# Nanobody variants against an OmpH family protein

The target is an OmpH family outer membrane protein from Crocinitomicaceae.

Target sequence: MKKLMLILVMAVTTLGAAYGQSSMAHVNTQKVLDTMPSRKNAMTELENFERRAVKELQETQQKLQGDYTKLQQEKASMSPTAYKFEEERLMKKSQEFQTRQQELDEQIQILSQELNAPILKTVQDAVAKVSKTEKVDYVIDESSLLYSGGRDITMLVIKEVLRVEREAAAKATDPK

Starting nanobody, numbered sequentially rather than by an antibody scheme: EVQLVESGGGLVQAGGSLRLSCVASGITLGGGRRAWYRQPPGNERDWVATIRYDGTNYADSVKGRFTVSRDNAKNTLYLQMNSLEPEDTATYYCWDFLSKIWGQGTLVTVSS

Computed backbone of the complex, before any changes:
């Protein structure tokens, strides 16, 4: 009877210790993002916006430089009043150029945030889904680990995000 | 036209640190996509790190040791290199994805 009671106490203690442990895994979030067609499309859209914005700014700058050069070439044949009026007009246009550059910088940052928000949500939802299936309690990004020899769910998460991306693409091409 | 100028390279002992700079001139947007590459002696150019509007990426060989950052007001890209190893010896280049322009490079030598 005493030996049986000791065995039961040890068994319960062992089960309690094992029951109290949390199951952990890690994921390489960057690798997951790099596989997503929606991430590639977001990058392309941002680069297209940037290309158009830089072209606009370059053309405006070239025109301003040309107008300034012309003003300097004509200075000797202008009244001081006419020269000053033109100089002030070009200075105002230069200020407008600087404001426009700042506006375009802000617009691309806003666009980046808007395009990446649903991508991040897809990754987070995929991690949660894989974690439930794999009975993992906590998932840590690999970039936060000094050593990552434990459970790696990166490929499972990639499979899930790609499944979600395929479903979204199928809905887009089969409207009702 | 965009021009890129790297600086901050030099000789450093293993375990040491260096900070590289890449200053851009010409018309750019401050949040544009840029990268650091390196070319070890006698080898091809290898990707090191990329900075984008929405974050940063690193090659596995430098992750945790190198940090890329940006000062948009100065139109400058930085590479903070810590815990340097002899295998990090290379000429380091800055790359602008939009203009497809390289800098001239800055040499980093890590001695054992």
């Amino acid at each position: 009877m005493k030996k049986l009671m000791l065995i039961l106490v040890m068994a319960v203690t062992t089960l309690g210790a094992a029951y109290g442990q949390s199951s952990m895994a890690h994921v390489n979030t960057q690798k997951v993002l790099d596989t997503m067609p929606s991430r590639k499309n977001a990058m392309t859209e941002l680069e297209n916006f940037e290309r158009r914005a830089v072209k606009e700014l370059q053309e405006t700058q070239q025109k301003l430089q040309g107008d300034y050069t012309k003003l300097q070439q004509e200075k000797a044949s202008m009244s001081p009043t006419a020269y000053k009026f033109e100089e002030e007009r070009l200075m105002k246009k230069s200020q407008e150029f600087q404001t426009r550059q700042q506006e375009l910088d802000e617009q691309i940052q806003i666009l980046s945030q808007e395009l990446n928000a649903p991508i991040l949500k897809t990754v987070q939802d995929a991690v949660a889904k894989v974690s439930k299936t794999e009975k993992v309690d906590y998932v840590i990004d690999e970039s936060s680990l000094l050593y990552s020899g434990g459970r790696d769910i990166t490929m499972l998460v990639i499979k899930e995000v790609l499944r979600v991306e395929r479903e979204a693409a199928a809905k887009a091409t089969d409207p009702k | 036209e965009v021009q890129l100028v790297e600086s901050g390279g030099g000789l450093v002992q293993a375990g040491g640190s260096l900070r590289l700079s890449c200053v851009a001139s010409g018309i750019t947007l401050g949040g544009g996509r840029r990268a650091w590459y390196r070319q070890p002696p006698g080898n091809e150019r290898d990707w090191v790190a990329t900075i984008r509007y929405d974050g940063t990426n690193y090659a596995d060989s430098v992750k945790g040791r190198f940090t890329v950052s940006r000062d948009n007001a100065k139109n400058t890209l930085y590479l903070q290199m810590n815990s340097l190893e002899p295998e990090d010896t290379a000429t380091y280049y800055c790359w602008d994805f939009l203009s497809k322009i390289w800098g001239q490079g800055t040499l980093v030598t890590v001695s054992s």

Every structure and binding effect here is a computer prediction, not a measurement.

## Variant 1

Q: Does L98→V in the binder's CDR3 improve the fit to the target?

A: No, predicted binding worsens. L98 lies against the target's helical residues E50, R51 and V54. Valine is shorter and branches closer to the backbone, so it may not reach them. The variant cannot be placed reliably, and the start remains the working design.

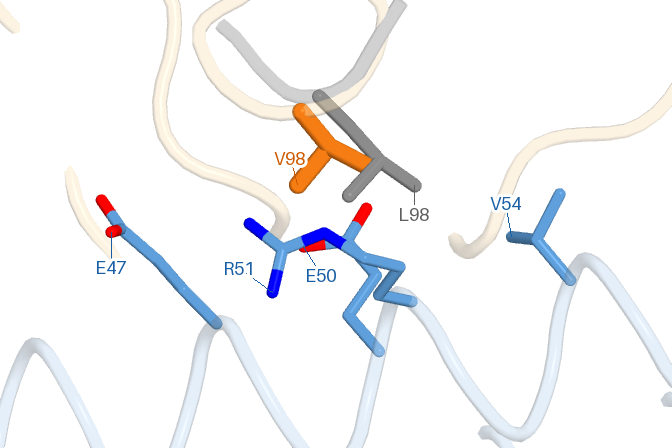
L98→V beside the target's E47, E50, R51 and V54, with the old side chain gray, the new one orange and target residues blue. The close-ups each come from a single predicted structure, whose polar contacts are dashed; the text goes by what most predictions agree on, which may be fewer bonds.

## Variant 2

Q: Would G32→S in CDR1 help or hurt the interaction?

A: Help, in the prediction. Both residues only graze the target's E50, and the gains appear elsewhere: the binder's G31 backbone hydrogen-bonds to target D105, D54 forms a salt bridge with target R39, and L98 reaches target E47. Serine, less flexible than glycine, may steady the loop. S32 joins the working design.

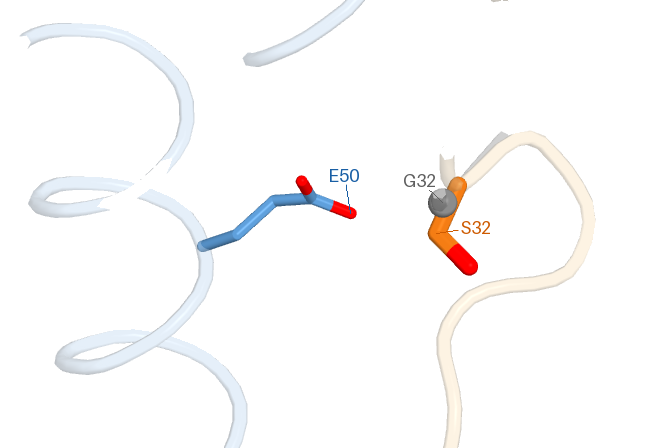
G32→S beside the target's E50.

## Variant 3

Q: With S32 in place, is an L98→V variant going to bind worse?

A: Yes, it is predicted to be far worse. L98 now covers the target's E47 as well as E50, R51 and V54, and valine again yields no dependable complex. Leucine's reach seems to matter in both backgrounds, so it stays.

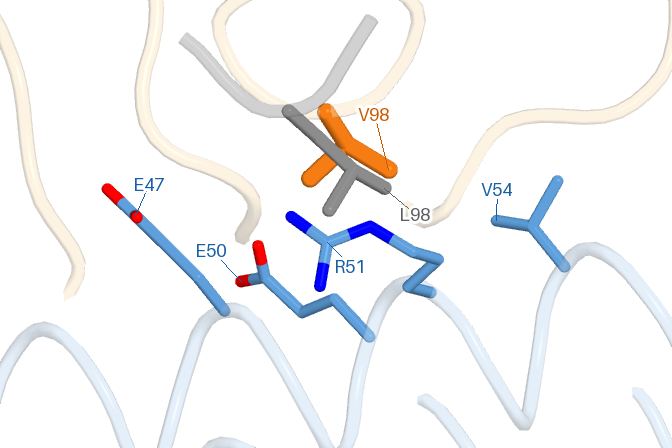
L98→V with the target's E47, E50, R51 and V54.

## Variant 4

Q: Could you say whether N57→D in CDR2, together with L98→I, is likely to hurt?

A: Yes, it likely hurts badly. N57 touches and hydrogen-bonds to the target's Q30, and aspartate replaces its amide with a negative charge. Isoleucine keeps leucine's size but branches early, like valine. No convincing binding mode emerges, either swap could be responsible, and both are dropped.

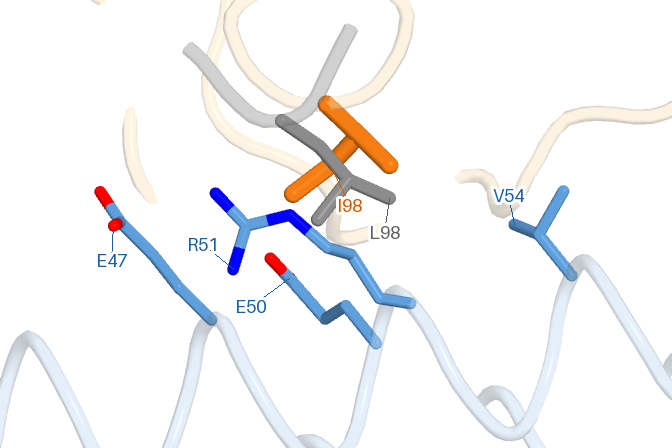
L98→I with the target's E47, E50, R51 and V54.

## Variant 5

Q: Do Y53→Q in CDR2 and F97→L in CDR3 improve complementarity?

A: No, predicted binding falls sharply. Y53 rests on the target's I108 and Q109, while F97 only brushes target E47. Both rings are lost, and the binder's position becomes uncertain. Glutamine may cover the greasy I108 poorly, or F97 may support its own loop. Neither swap is kept.

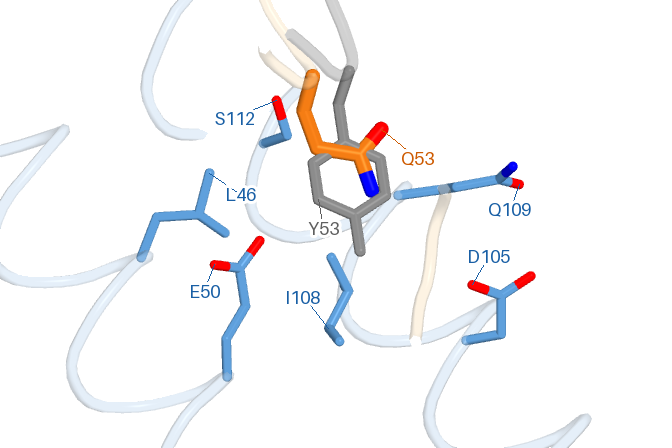
Y53→Q among target residues including E50, I108 and Q109.

## Variant 6

Q: Would Y53→F with L98→T help or hurt?

A: Hurt, and heavily, according to the model, which finds no trustworthy arrangement. Phenylalanine retains the ring that meets the target's I108 and Q109 but lacks the hydroxyl. Threonine puts a short, polar side chain where leucine meets target V54. Shortening position 98 could be enough, so we cannot judge the hydroxyl. Both swaps are discarded.

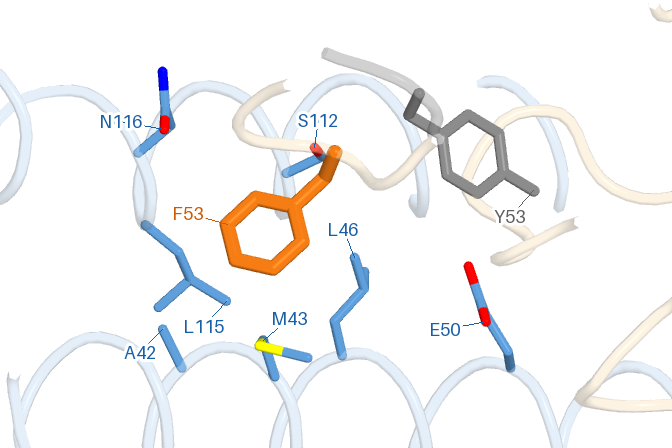
Y53→F among target residues including M43, L46, E50 and S112.

## Variant 7

Q: Is the variant with I27→L in CDR1 going to bind worse?

A: Yes, far worse in the prediction. I27 sits against the target's L57, Q58 and Q61. Leucine is equally large and similarly hydrophobic, yet the variant has no reliable placement. The contacts do not explain so large a drop, and I27 stays.

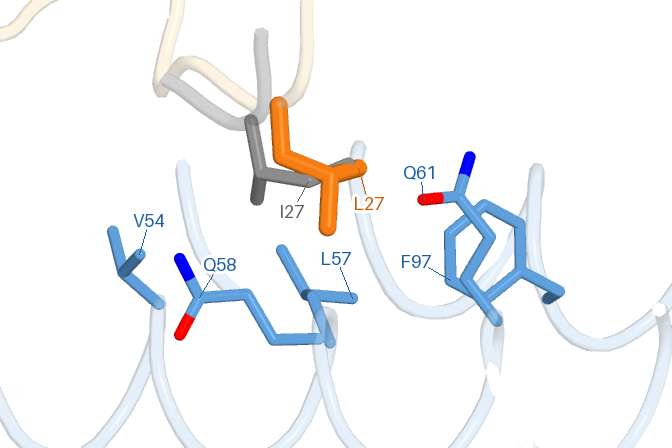
I27→L near the target's L57, Q58 and Q61.

## Variant 8

Q: Are Y53→K and L98→Q likely to hurt the interaction?

A: Yes, they likely hurt a great deal. A flexible, charged chain replaces the ring on the target's I108, and a polar amide replaces the leucine on target V54. Lost hydrophobic coverage could explain why no credible complex emerges, though the two effects cannot be separated. The working design is unchanged.

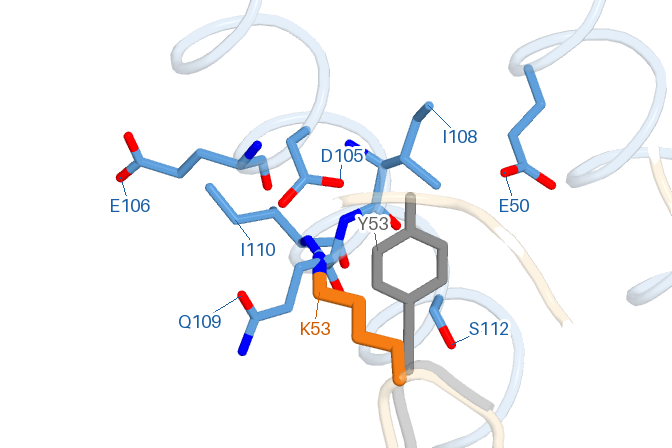
Y53→K, with the variant overlaid on the earlier design's pose, near the target's D105, I108 and Q109.

## Variant 9

Q: Does I27→L combined with G31→F, both in CDR1, improve the fit?

A: Yes, predicted binding improves. L27 meets the same target residues as isoleucine: L57, Q58 and Q61. F31 keeps the backbone hydrogen bond to target D105 and lays a ring across I108, Q109 and S112, which glycine cannot do.

Elsewhere, the binder's L29 reaches target L104, R33 pairs with target E47, and R52 hydrogen-bonds to target Q30, while Y53 and L98 lose a little contact. Since I27→L alone fares badly, phenylalanine probably supplies the gain. Both swaps enter the working design.

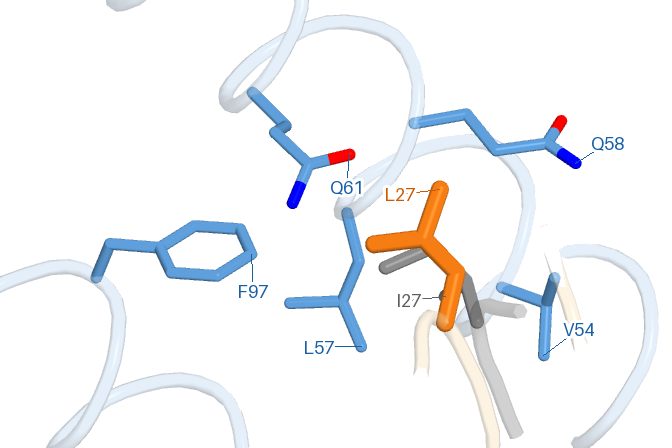
I27→L near the target's V54, L57, Q58, Q61 and F97.

## Variant 10

Q: Would G30→S in CDR1 and G55→F in CDR2 help or hurt?

A: Help, the model predicts. S30 preserves glycine's backbone hydrogen bond to the target's D105. G55 makes no lasting contact, whereas F55 settles against target L33, R39, M43 and N116. Leucine, methionine and arginine's hydrocarbon stem all suit an aromatic ring.

The binder's R33 gains a salt bridge with target E50 but approaches the similarly charged R51, and D54 loses its bridge to target R39. The new ring is a plausible source of the gain, although neither swap is tested alone. Both are carried forward.

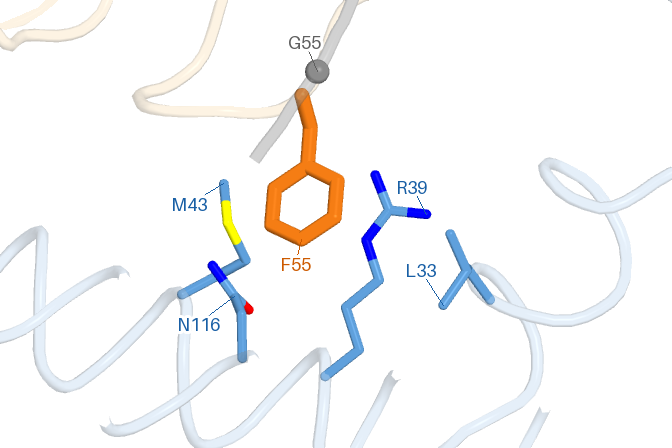
G55→F with the target's L33, R39, M43 and N116.

## Variant 11

Q: Is a variant with L27→I and F55→L going to bind worse?

A: Yes, much worse, as modelled. Either residue at binder position 27 touches the target's L57, Q58, Q61 and F97. L55, however, holds none of phenylalanine's contacts, and the binder's R33 loses its salt bridge to target E47. This suggests that the smaller side chain at 55 is the problem. Neither swap is kept.

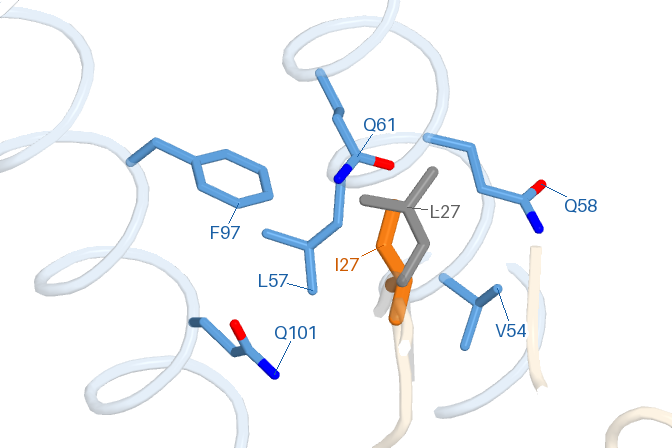
L27→I near the target's L57, Q58, Q61 and F97.

## Variant 12

Q: Could you say whether G26→P in CDR1 and T56→L in CDR2 are likely to hurt?

A: Yes, they likely hurt severely. G26's backbone hydrogen-bonds to the target's Q101, and proline, which is rigid and lacks a backbone NH, loses that bond. T56 only skims target Q30, while L56 gains a backbone hydrogen bond to target R39. The binder moves, making some new contacts but pulling L27 off target L57, Q58 and Q61. Proline may distort CDR1, and both swaps are dropped.

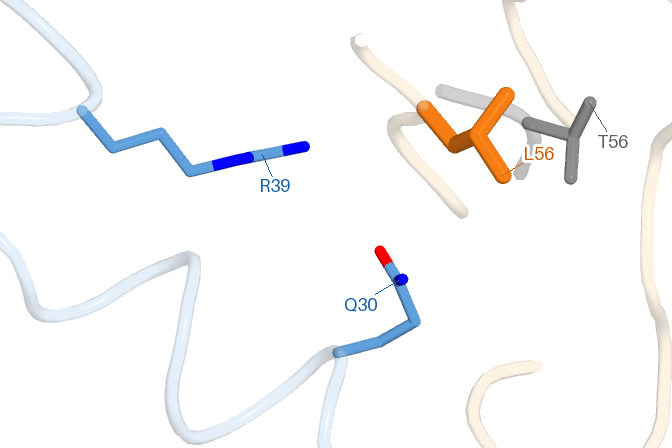
T56→L near the target's Q30 and R39.

## Variant 13

Q: Do T28→K in CDR1 and F55→G improve complementarity?

A: No, predicted binding is far weaker, with no dependable placement. T28 hydrogen-bonds to the target's Q101 through its backbone, which lysine could in principle also do. Glycine removes the whole ring from the patch around target L33 and M43. That looks the likelier cause, but the pair cannot prove it. T28 and F55 stay.

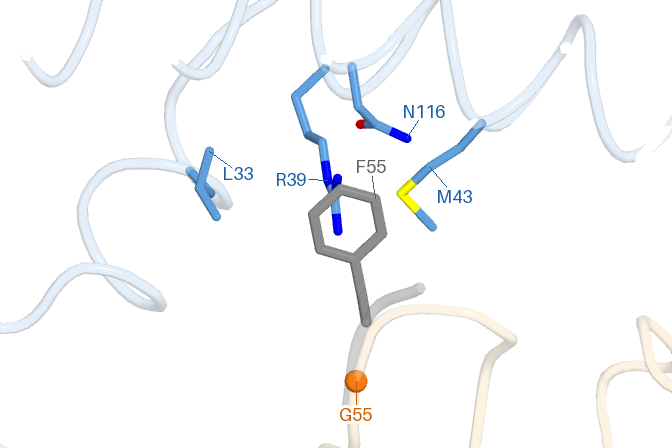
F55→G with the target's L33, R39, M43 and N116.

## Variant 14

Q: Would F31→Y with F55→L help or hurt?

A: Hurt, by a wide predicted margin. Tyrosine adds a hydroxyl to the ring on the target's I108, Q109 and S112, while leucine offers less surface to target L33 and M43. The modelled complex becomes unreliable, and either change might be to blame. Both phenylalanines remain.

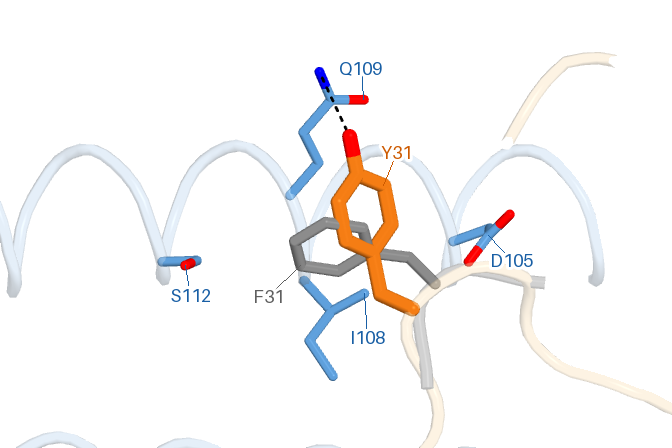
F31→Y near the target's D105, I108, Q109 and S112.

## Variant 15

Q: Is the variant with only F31→Y going to bind worse?

A: Yes, far worse in the model. One added hydroxyl is enough to leave the binder without a clear position. Perhaps it has no room against the target's I108, Q109 and S112, or is buried without a hydrogen-bonding partner. F31 stays.

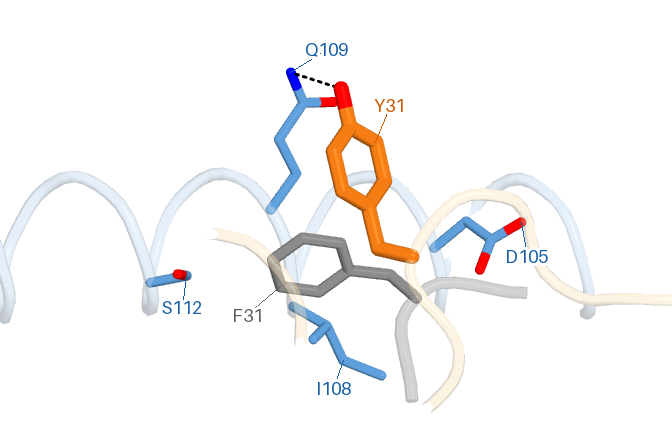
F31→Y alone, with the target's D105, I108, Q109 and S112.

## Variant 16

Q: Is F55→V likely to hurt the interaction?

A: Yes, it likely hurts greatly, and no convincing complex forms. Valine is hydrophobic but probably too small to span the target's L33, R39, M43 and N116. This single swap shows that the working design depends on position 55, in line with the leucine and glycine variants. F55 is retained.

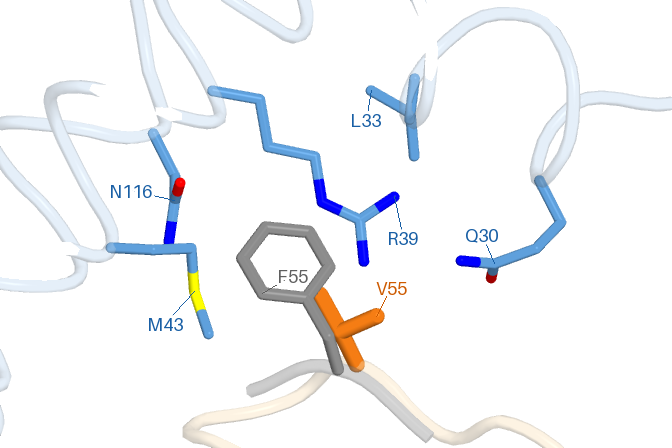
F55→V, with the variant overlaid on the earlier design's pose, near the target's L33, R39, M43 and N116.

## Variant 17

Q: Do F31→G and S32→L improve the fit?

A: No, predicted binding drops steeply. G31 gives up the ring contacts and only grazes the target's D105, while L32 loses serine's light touch on target E50. The binder slips: S30 and Y53 gain hydrogen bonds to target D105, but G26 leaves target Q101, and L27 leaves target L57 and Q58. CDR1 seems to lose its seating, through either swap or both. Neither is kept.

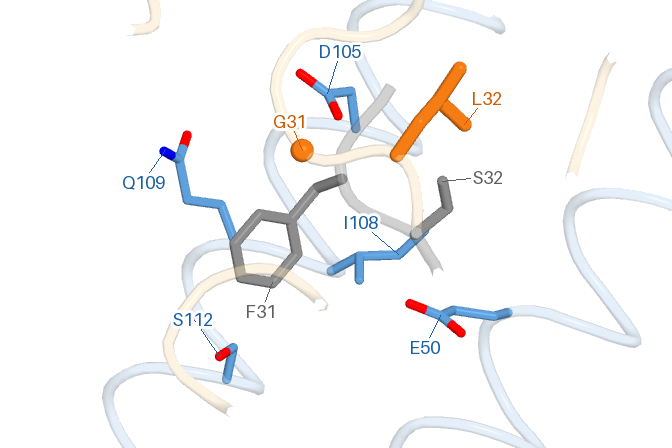
F31→G and S32→L near the target's E50, D105, I108, Q109 and S112.

## Variant 18

Q: Would Y53→M and D54→T in CDR2 help or hurt?

A: Hurt, the model predicts. In the working design, Y53 nestles among the target's M43, L46, E47, E50 and I108, hydrogen-bonding to E50 and the backbone of L46 and E47. D54 hydrogen-bonds to target S112.

The variant binds in a different orientation, with M53 against target A53, L57, D105 and I108, and T54 touching target Q101 and Q102 and hydrogen-bonding to D105. Methionine cannot reproduce tyrosine's hydroxyl bonds, which may contribute. Both swaps are dropped.

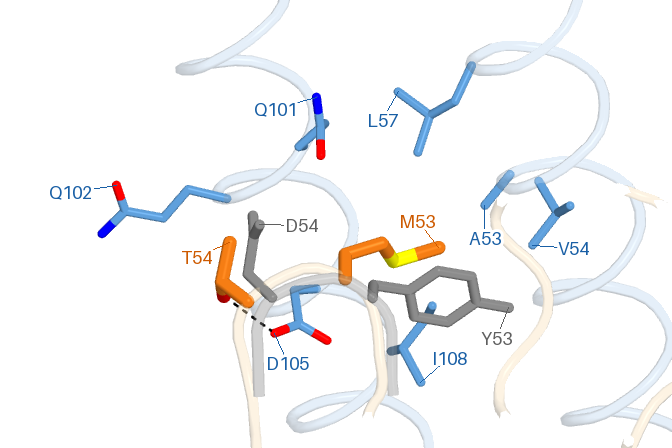
Y53→M and D54→T, with the old binder overlaid on the new pose, near the target's A53, L57, Q101, D105 and I108.

## What the target wants

The best design is variant 10, carrying I27→L, G30→S, G31→F, G32→S and G55→F. It is predicted to bind far better than the start, with a confidently modelled interface.

Final sequence: EVQLVESGGGLVQAGGSLRLSCVASGLTLSFSRRAWYRQPPGNERDWVATIRYDFTNYADSVKGRFTVSRDNAKNTLYLQMNSLEPEDTATYYCWDFLSKIWGQGTLVTVSS

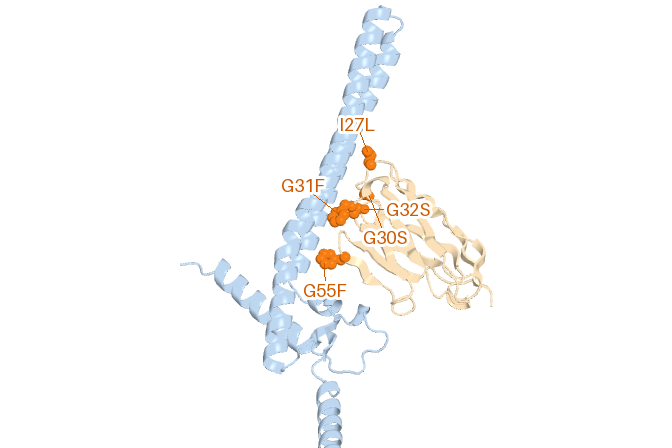
The final complex, with the target pale blue, the binder pale orange and side chains that differ from the start as orange spheres.

The predictions favor hydrophobic coverage of the target's helices, especially phenylalanine at binder position 31, against target I108, Q109 and S112, and at 55, against target L33, R39, M43 and N116. They favor leucine at 98, beside target E50 and V54, and serine at 32. Leucine at 27 covers target L57 and F97, but is supported only alongside F31.

The best model also has CDR1 backbone hydrogen bonds to target Q101 and D105, and salt bridges from the binder's R33 to target E47 and E50. Tyrosine at 53 supplies both a ring and hydrogen bonds, although it is never replaced alone.

The clearest things to avoid are tyrosine at 31 and valine at 55 or 98. Paired swaps also caution against other small residues at 55, proline at 26, and changes that lift CDR1 away from the target's L57 and Q58.